Nanobody variants against peptide methionine sulfoxide reductase MsrB

The target was peptide methionine sulfoxide reductase MsrB.

Target sequence: MNTYIKYFTPVVLVGGLIFWTISTADTKSPEITANNNDHTSMTEPNSEYKRPSEEELRDRLSPMQFQVACNEGTEPAFRNEYWDNKKPGIYVDVISGKPLFSSIHKYDSGTGWPSFWKPIDEGEIVEEVDNSSFMTRTEVSSKTGETHLGHVFPDGPKPSGLRYCINSAALRFIPVEDLEARGYGKYLPLFDKPEKKAE

Starting nanobody, numbered sequentially rather than by an antibody scheme: EVQLVESGGGLVQPGGSLRLSCAASGFTVSSYLTAWYRQAPGKGRELVAGIDPDGYKFYADSVKGRFTISRDNAKNTLYLQMNSLRPEDTAVYYCAALEEEPDSNDAKYHWGQGTLVTVSS

Computed backbone of the complex, before any changes:
């Protein structure tokens, strides 16, 4: 997209170009050459997946994503991408692309981080005792990406009684309308009939 | 001892306005994330609005554009201005202060006693 916006023209952009786009797509040519790279369209990993090196992750991830996913950091409450996201879709591992959570299990815990009462696949969640704070907690990470996700607490809603309190920076959200195009079409059945929200 | 005391609740007609106050003692309101939560009968407690130490404000979608959170550091007081009130805003409103642990995404809150807001014709 390099066409001037007819109704609004930014005067100066700082640090790379930030464009207010109003939908300019060029008329005849598809933009196939502009975006044909897997790094912009993460897909679910296959059985031959290999975790990227730390150097590759530093290049690919934002500083916050890297600090959370690789160094067990925590992003600020109420000041993160998904704490109030109510759109239907799935949350995939920011490193591996493996599906971790679904919006059908997301609920408002009031804690300022995205919260889920269960994962999509429990076998992908690794739990470990975490004594790094004044209280003992249960850390959760992903098996495939080895991504730090957050913590799980026994104060969640029915039916599981669990609260997976997850950093947004460990996740990438894929809305339902994009699942097929992004190679996650096998998860569309999760959204055929809305599940009842957790209490 | 940390204390949070809410006031300003009452009965108001739909479309009306109320201003809630939360007087804080035992801590400095501007040094912590502070927030308003509400609990309607038979429902869980839900976020309404909050403000962090940097002054960043956040709101539940249901109240955006109608409610405004603010604080007065000289009075150590948190406020909630509620405009265009609706019957579904009827709830007990609680003031809260978030006590954060380093590297924690588990919130620990101090709560006030609550003030009742009833919106009905």
């Amino acid at each position: 997209m390099n066409t001037y916006i007819k109704y609004f023209t930014p005067v100066v952009l700082v640090g790379g170009l930030i464009f207010w786009t109003i939908s300019t797509a060029d008329t005849k040519s598809p933009e196939i050459t502009a975006n044909n790279n897997d790094h912009t369209s993460m897909t679910e990993p296959n059985s031959e997946y290999k975790r990227p090196s730390e150097e590759e992750l530093r290049d690919r991830l934002s500083p916050m994503q890297f600090q959370v996913a690789c160094n067990e950091g925590t992003e600020p409450a109420f000041r993160n991408e998904y704490w109030d996201n109510k759109k239907p879709g799935i949350y995939v591992d920011v490193i591996s692309g493996k599906p971790l959570f679904s919006s059908i299990h997301k609920y408002d815990s009031g804690t300022g981080w995205p919260s889920f009462w269960k994962p999509i696949d429990e076998g992908e969640i690794v739990e470990e005792v975490d004594n790094s704070s004044f209280m003992t907690r249960t850390e959760v990470s992903s098996k495939t990406g080895e991504t730090h996700l957050g913590h799980v607490f026994p104060d969640g809603p029915k039916p599981s009684g669990l609260r997976y309190c997850i950093n947004s920076a460990a996740l990438r959200f894929i809305p339902v309308e994009d699942l097929e195009a992004r190679g996650y079409g096998k998860y569309l059945p999760l959204f055929d009939k809305p599940e009842k929200k957790a209490e | 001892e940390v204390q949070l005391v809410e006031s300003g609740g009452g009965l108001v007609q739909p479309g009306g306005s109320l201003r809630l106050s939360c007087a804080a003692s035992g801590f400095t309101v501007s040094s912590y994330l502070t927030a308003w939560y509400r609990q309607a009968p038979g429902k869980g407690r839900e976020l309404v609005a909050g403000i962090d130490p940097d002054g960043y404000k956040f709101y539940a979608d249901s109240v955006k554009g109608r409610f405004t959170i603010s604080r007065d550091n000289a009075k150590n007081t948190l406020y909630l201005q509620m405009n265009s009130l609706r019957p579904e805003d009827t709830a007990v409103y609680y003031c809260a202060a978030l006590e954060e642990e380093p590297d924690s995404n588990d919130a620990k809150y101090h709560w006030g006693q609550g003030t009742l807001v009833t919106v009905s014709s």

All structures and shifts in binding described here came from computation, and none was measured.

(1) Changing the nanobody's aspartate 106 to glutamate left predicted binding about the same as for the starting design, which stayed as the template. In CDR3, Asp106 had rested against the target's Phe153, whereas Glu106 hardly reached the ring and the pose moved. Keeping the charge while adding a methylene brought no apparent benefit.

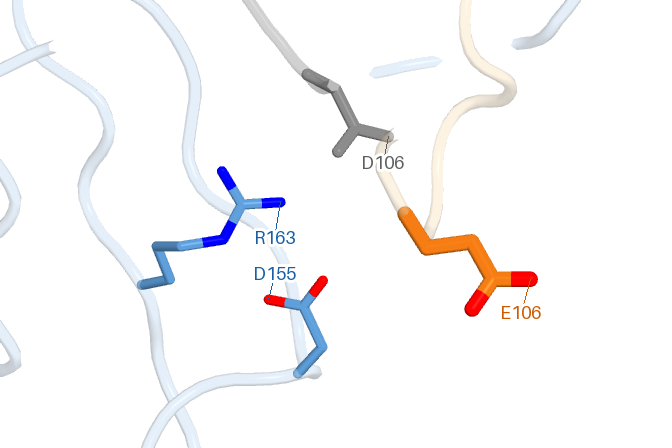
Aspartate 106 to glutamate, with the old binder overlaid on the new pose, the old side chain in gray, the new one in orange and target Asp155 and Arg163 in blue. In every panel, a dashed line is a polar contact in that particular model; only those that persist from model to model count as bonds in the text.

(2) In CDR2, aspartate 52 to glutamate ranked level with the template and was not kept. Both acids formed a salt bridge with the target's Arg79, and the longer one also lay against that arginine in a shifted pose. The pairing seemed to accept either length.

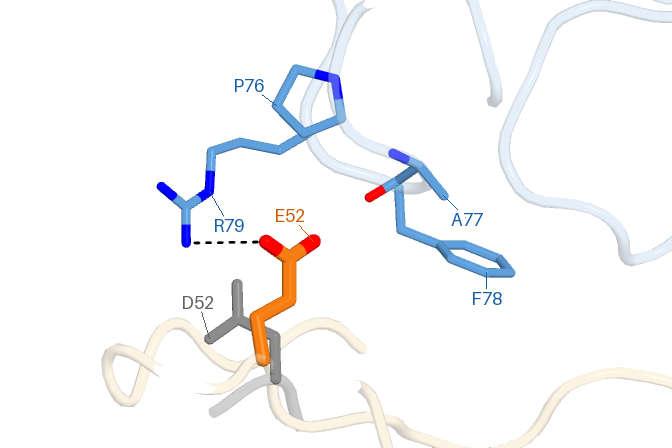
Aspartate 52 to glutamate, shown with target Pro76, Ala77, Phe78 and Arg79.

(3) The next candidate, glutamate 100 to glutamine in CDR3, was predicted to strengthen binding. Glu100 had no stable partner on the target, but Gln100 settled against the target's Trp113 as the pose adjusted. A neutral amide is cheaper to remove from water than a carboxylate, which may have suited a spot beside an indole ring. This candidate became the template.

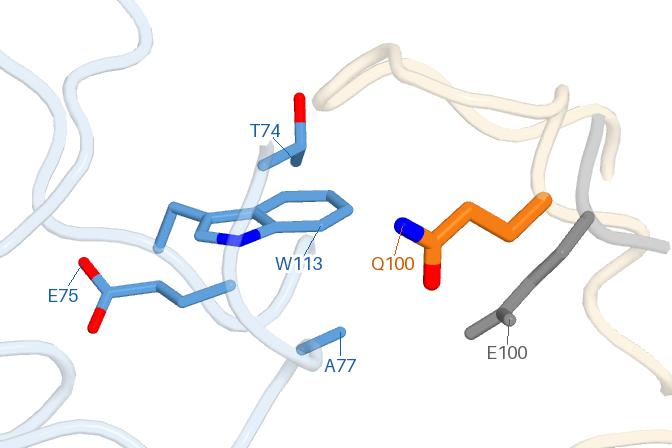
Glutamate 100 to glutamine, with target Thr74, Glu75, Ala77 and Trp113.

(4) Serine 104 to tryptophan, also in CDR3, made no real difference to expected affinity. Ser104 had touched and hydrogen-bonded to the target's Arg137, and its backbone had bonded to the target's Thr74. Tryptophan retained only the packing against Arg137. Its larger surface may have offset the lost bonds, and the template kept serine.

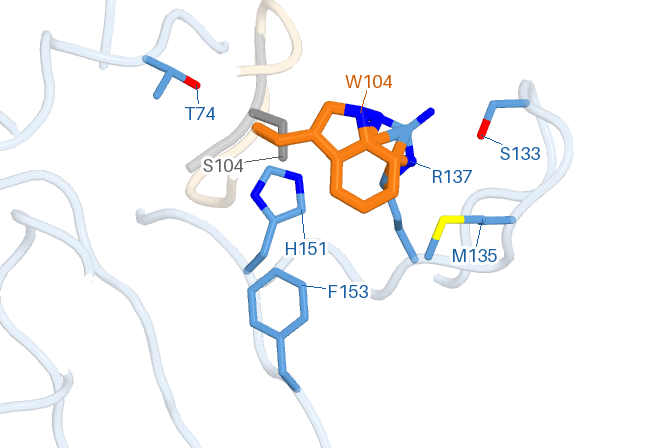
Serine 104 to tryptophan, among target residues including Thr74, Met135, Arg137 and Phe153.

(5) With alanine 107 to valine, the design ranked better and became the new template. Ala107 in CDR3 had made no consistent contact, while the branched valine reached the target's Trp113, plausibly covering more of its nonpolar surface. Elsewhere, the nanobody's Leu98 gained contact with target Phe78, and the backbone of its Asn105 bonded to target His151. Its Ser104 lost both hydrogen bonds, so the gain may have reflected a resettling of the whole loop.

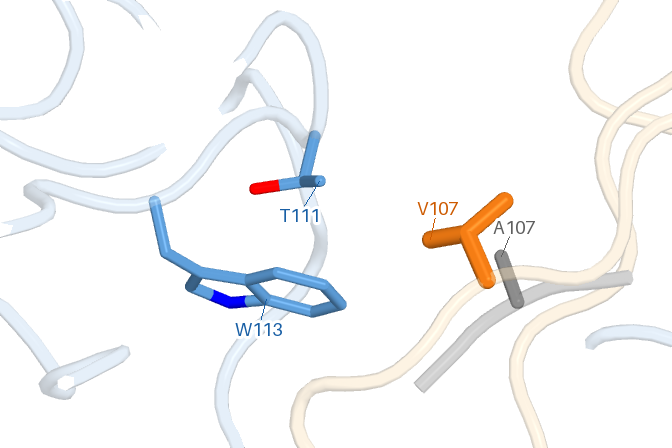
Alanine 107 to valine near target Thr111 and Trp113, with the old binder overlaid on the new pose.

(6) Leucine 33 to phenylalanine in CDR1 was expected to reduce affinity sharply, and it was dropped. Either residue sat against the target's Phe78, but the pose moved with phenylalanine. The contacts alone did not explain so large a loss, although a bigger, more rigid ring may have been hard to fit there.

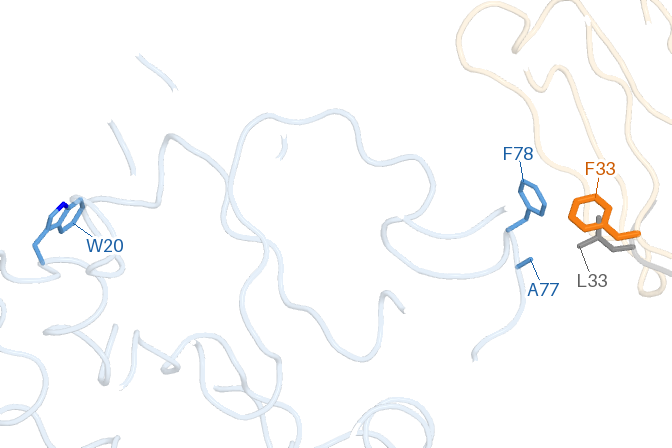
Leucine 33 to phenylalanine, with target Trp20, Ala77 and Phe78.

(7) The candidate carrying asparagine 105 to alanine ranked worse than the template. From CDR3, Asn105 had nestled against the target's Trp113 and Cys165 and hydrogen-bonded to its His151 and Asn167. Alanine made only glancing contacts in an altered pose. A methyl group can neither donate nor accept those bonds, which probably accounted for the loss, and asparagine stayed.

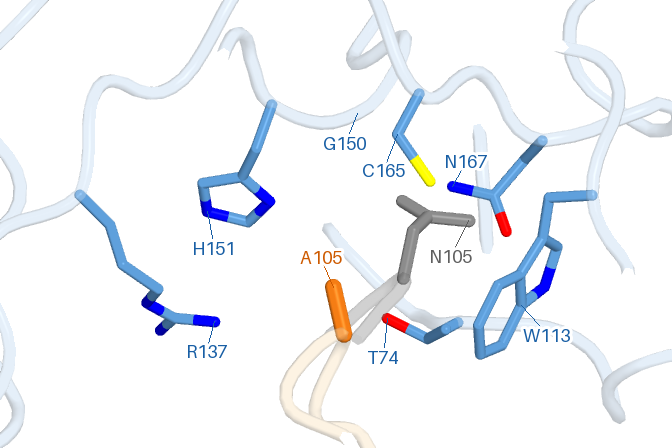
Asparagine 105 to alanine, with target residues including Trp113, His151, Cys165 and Asn167.

(8) Predicted binding held steady after glutamate 99 to glutamine, so the template was unchanged. Neither side chain at this CDR3 position had a lasting contact with the target. The same substitution had helped one position along, which suggested that the earlier gain came from local surroundings more than from the loss of a negative charge as such.

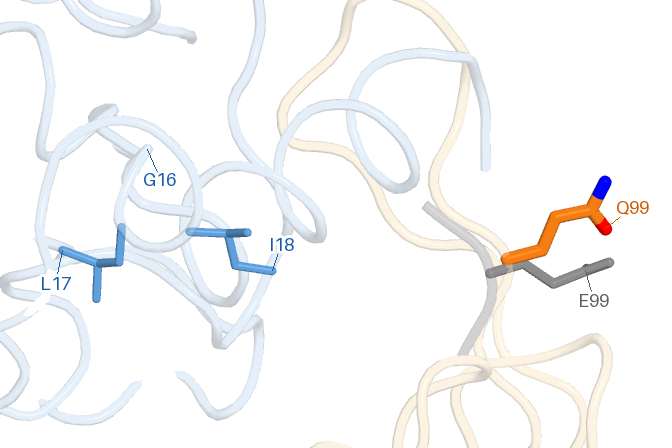
Glutamate 99 to glutamine, with target Gly16, Leu17 and Ile18.

(9) Phenylalanine 58 to glycine in CDR2 was predicted to weaken binding greatly. The ring had lain against the target's Phe78 and Trp83, and without it the nanobody could not be placed reliably on the target. Glycine removes the side chain and loosens the backbone, and either effect could have contributed. The template retained Phe58.

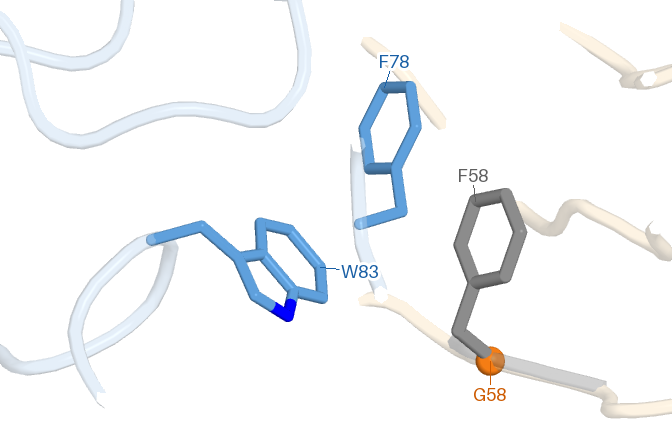
Phenylalanine 58 to glycine beside target Phe78 and Trp83, with the variant overlaid on the earlier design's pose.

(10) Aspartate 52 to glutamate, now made in the template containing Gln100 and Val107, again ranked about the same and was set aside. The salt bridge to the target's Arg79 survived a shift in pose. In CDR3, Ser104 regained its hydrogen bond to target Arg137 while Asn105 lost its backbone bond to target His151, perhaps an even trade.

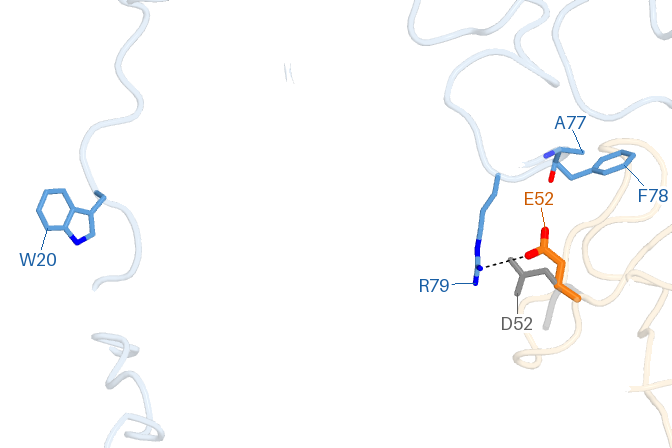
Aspartate 52 to glutamate, with target Trp20, Ala77, Phe78 and Arg79.

(11) Changing serine 104 to threonine was expected to enhance affinity. In this template, serine only grazed its neighbours on the target. Threonine hydrogen-bonded to the target's Arg137 and fitted against its Arg137, His151 and Phe153, all on strands, while the nanobody's Val107 gained contact with target Thr111. Threonine offers a hydroxyl together with modest extra bulk, a combination that serine and tryptophan lack and that may explain the result. The change was carried forward.

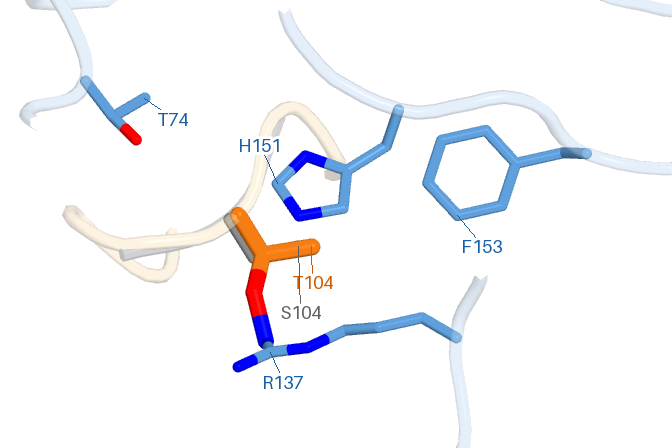
Serine 104 to threonine, with target Thr74, Arg137, His151 and Phe153.

(12) Phenylalanine 58 to proline ranked worse and was not adopted. Proline still touched the target's Phe78 and Trp83, although the nanobody's Val107 lost contact with target Thr111. Its small ring probably covered the aromatic pair less well, and it also constrains the backbone. Together with the glycine result, this pointed to a need for a substantial nonpolar side chain here.

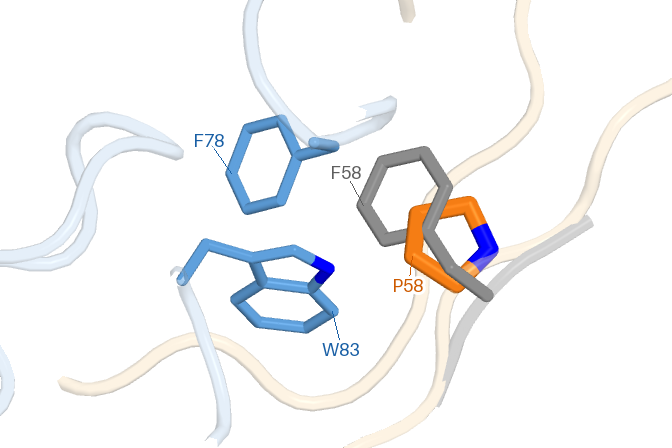
Phenylalanine 58 to proline beside target Phe78 and Trp83, with the old binder overlaid on the new pose.

(13) Stronger binding was predicted for tyrosine 109 to phenylalanine, which entered the template. This CDR3 tyrosine had hydrogen-bonded to the backbone of the target's Gly110, a residue that phenylalanine only brushed. The contacts did not account for the improvement. One possibility was that the hydroxyl's bond had not repaid the cost of leaving water.

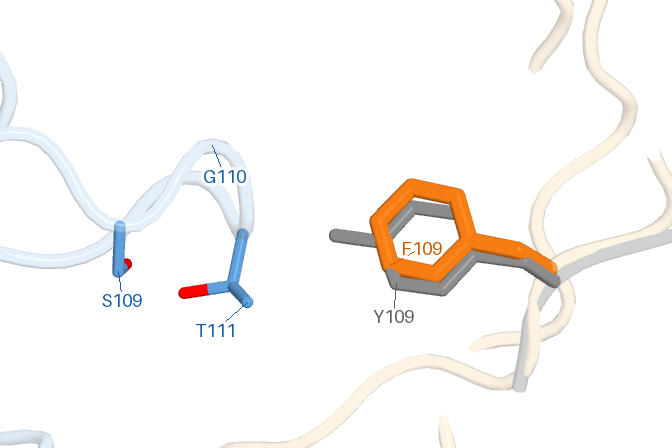
Tyrosine 109 to phenylalanine, with target Ser109, Gly110 and Thr111.

(14) Asparagine 105 to serine ranked far worse than the template and was discarded. Serine kept contact with the target's Trp113 but lost the interactions with its Cys165, His151 and Asn167. As the pose moved, the nanobody's Gln100 lost its bonds to the target backbone at Glu75 and Ala77, and its Pro102 lost a backbone bond to target Arg137. A new salt bridge from the nanobody's Glu101 to that arginine did not compensate. Like alanine, serine seemed unable to replace the amide's reach and bonding pattern.

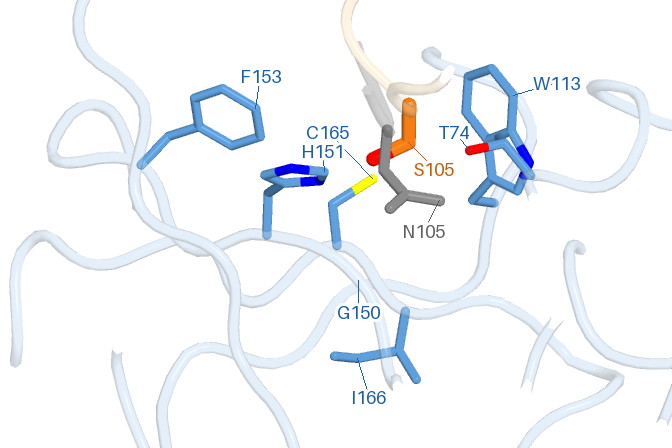
Asparagine 105 to serine, with target residues including Trp113, His151, Phe153 and Cys165.

(15) In CDR3, leucine 98 to methionine was expected to reduce affinity, so leucine remained. Both side chains contacted the target's Phe78, and the losses appeared elsewhere. The nanobody's Gln100 gave up its bond to the backbone of target Glu75, and its Thr104 lost both the bond to target Arg137 and the contact with target Phe153. Branched leucine may have supported the loop better than flexible methionine.

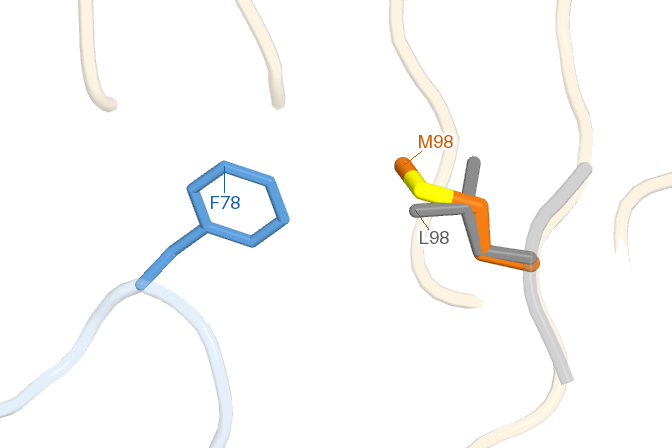
Leucine 98 to methionine, with target Phe78.

The best design overall was candidate 13, which ranked far better than the start. It combined glutamate 100 to glutamine, serine 104 to threonine, alanine 107 to valine and tyrosine 109 to phenylalanine, all in CDR3, and its interface was modelled with confidence.

Final sequence: EVQLVESGGGLVQPGGSLRLSCAASGFTVSSYLTAWYRQAPGKGRELVAGIDPDGYKFYADSVKGRFTISRDNAKNTLYLQMNSLRPEDTAVYYCAALEQEPDTNDVKFHWGQGTLVTVSS

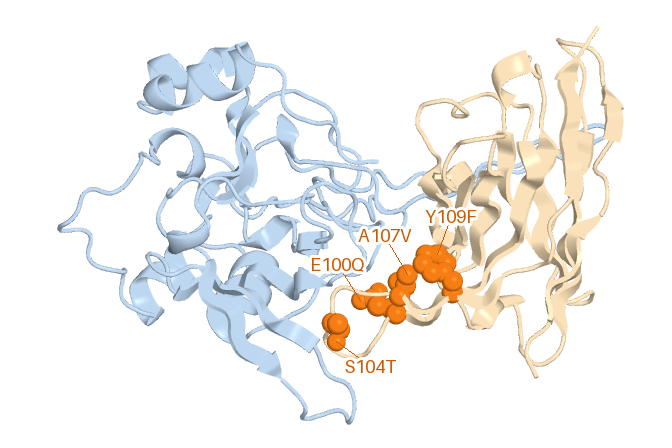
The whole final complex, with the target in pale blue, the nanobody in pale orange and the side chains that differ from the start as orange spheres.

For this target, the predictions favored well-fitted nonpolar side chains over its loop residues Phe78 and Trp83. The nanobody's Phe58 and framework Leu47 covered both rings, and its Leu33 and Leu98 met Phe78. Beside that patch, the target's Arg79 paired with the nanobody's Asp52 and Asp54 and lay against its Tyr56, with either acid serving at position 52.

Around the target's Trp113 and the nearby strands, the predictions favored compact, neutral CDR3 residues: glutamine at 100, threonine at 104, valine at 107 and asparagine at 105, whose amide bonded to target His151 and Asn167. Near the target's Gly110, framework Tyr37 supplied a hydrogen bond, while position 109 did better with phenylalanine than with tyrosine.

The changes to avoid, by these predictions, were shortening the nanobody's Asn105, removing the aromatic ring at 58, enlarging Leu33 to phenylalanine and exchanging Leu98 for methionine. A longer acid at 106, an amide at 99 and tryptophan at 104 offered no expected gain.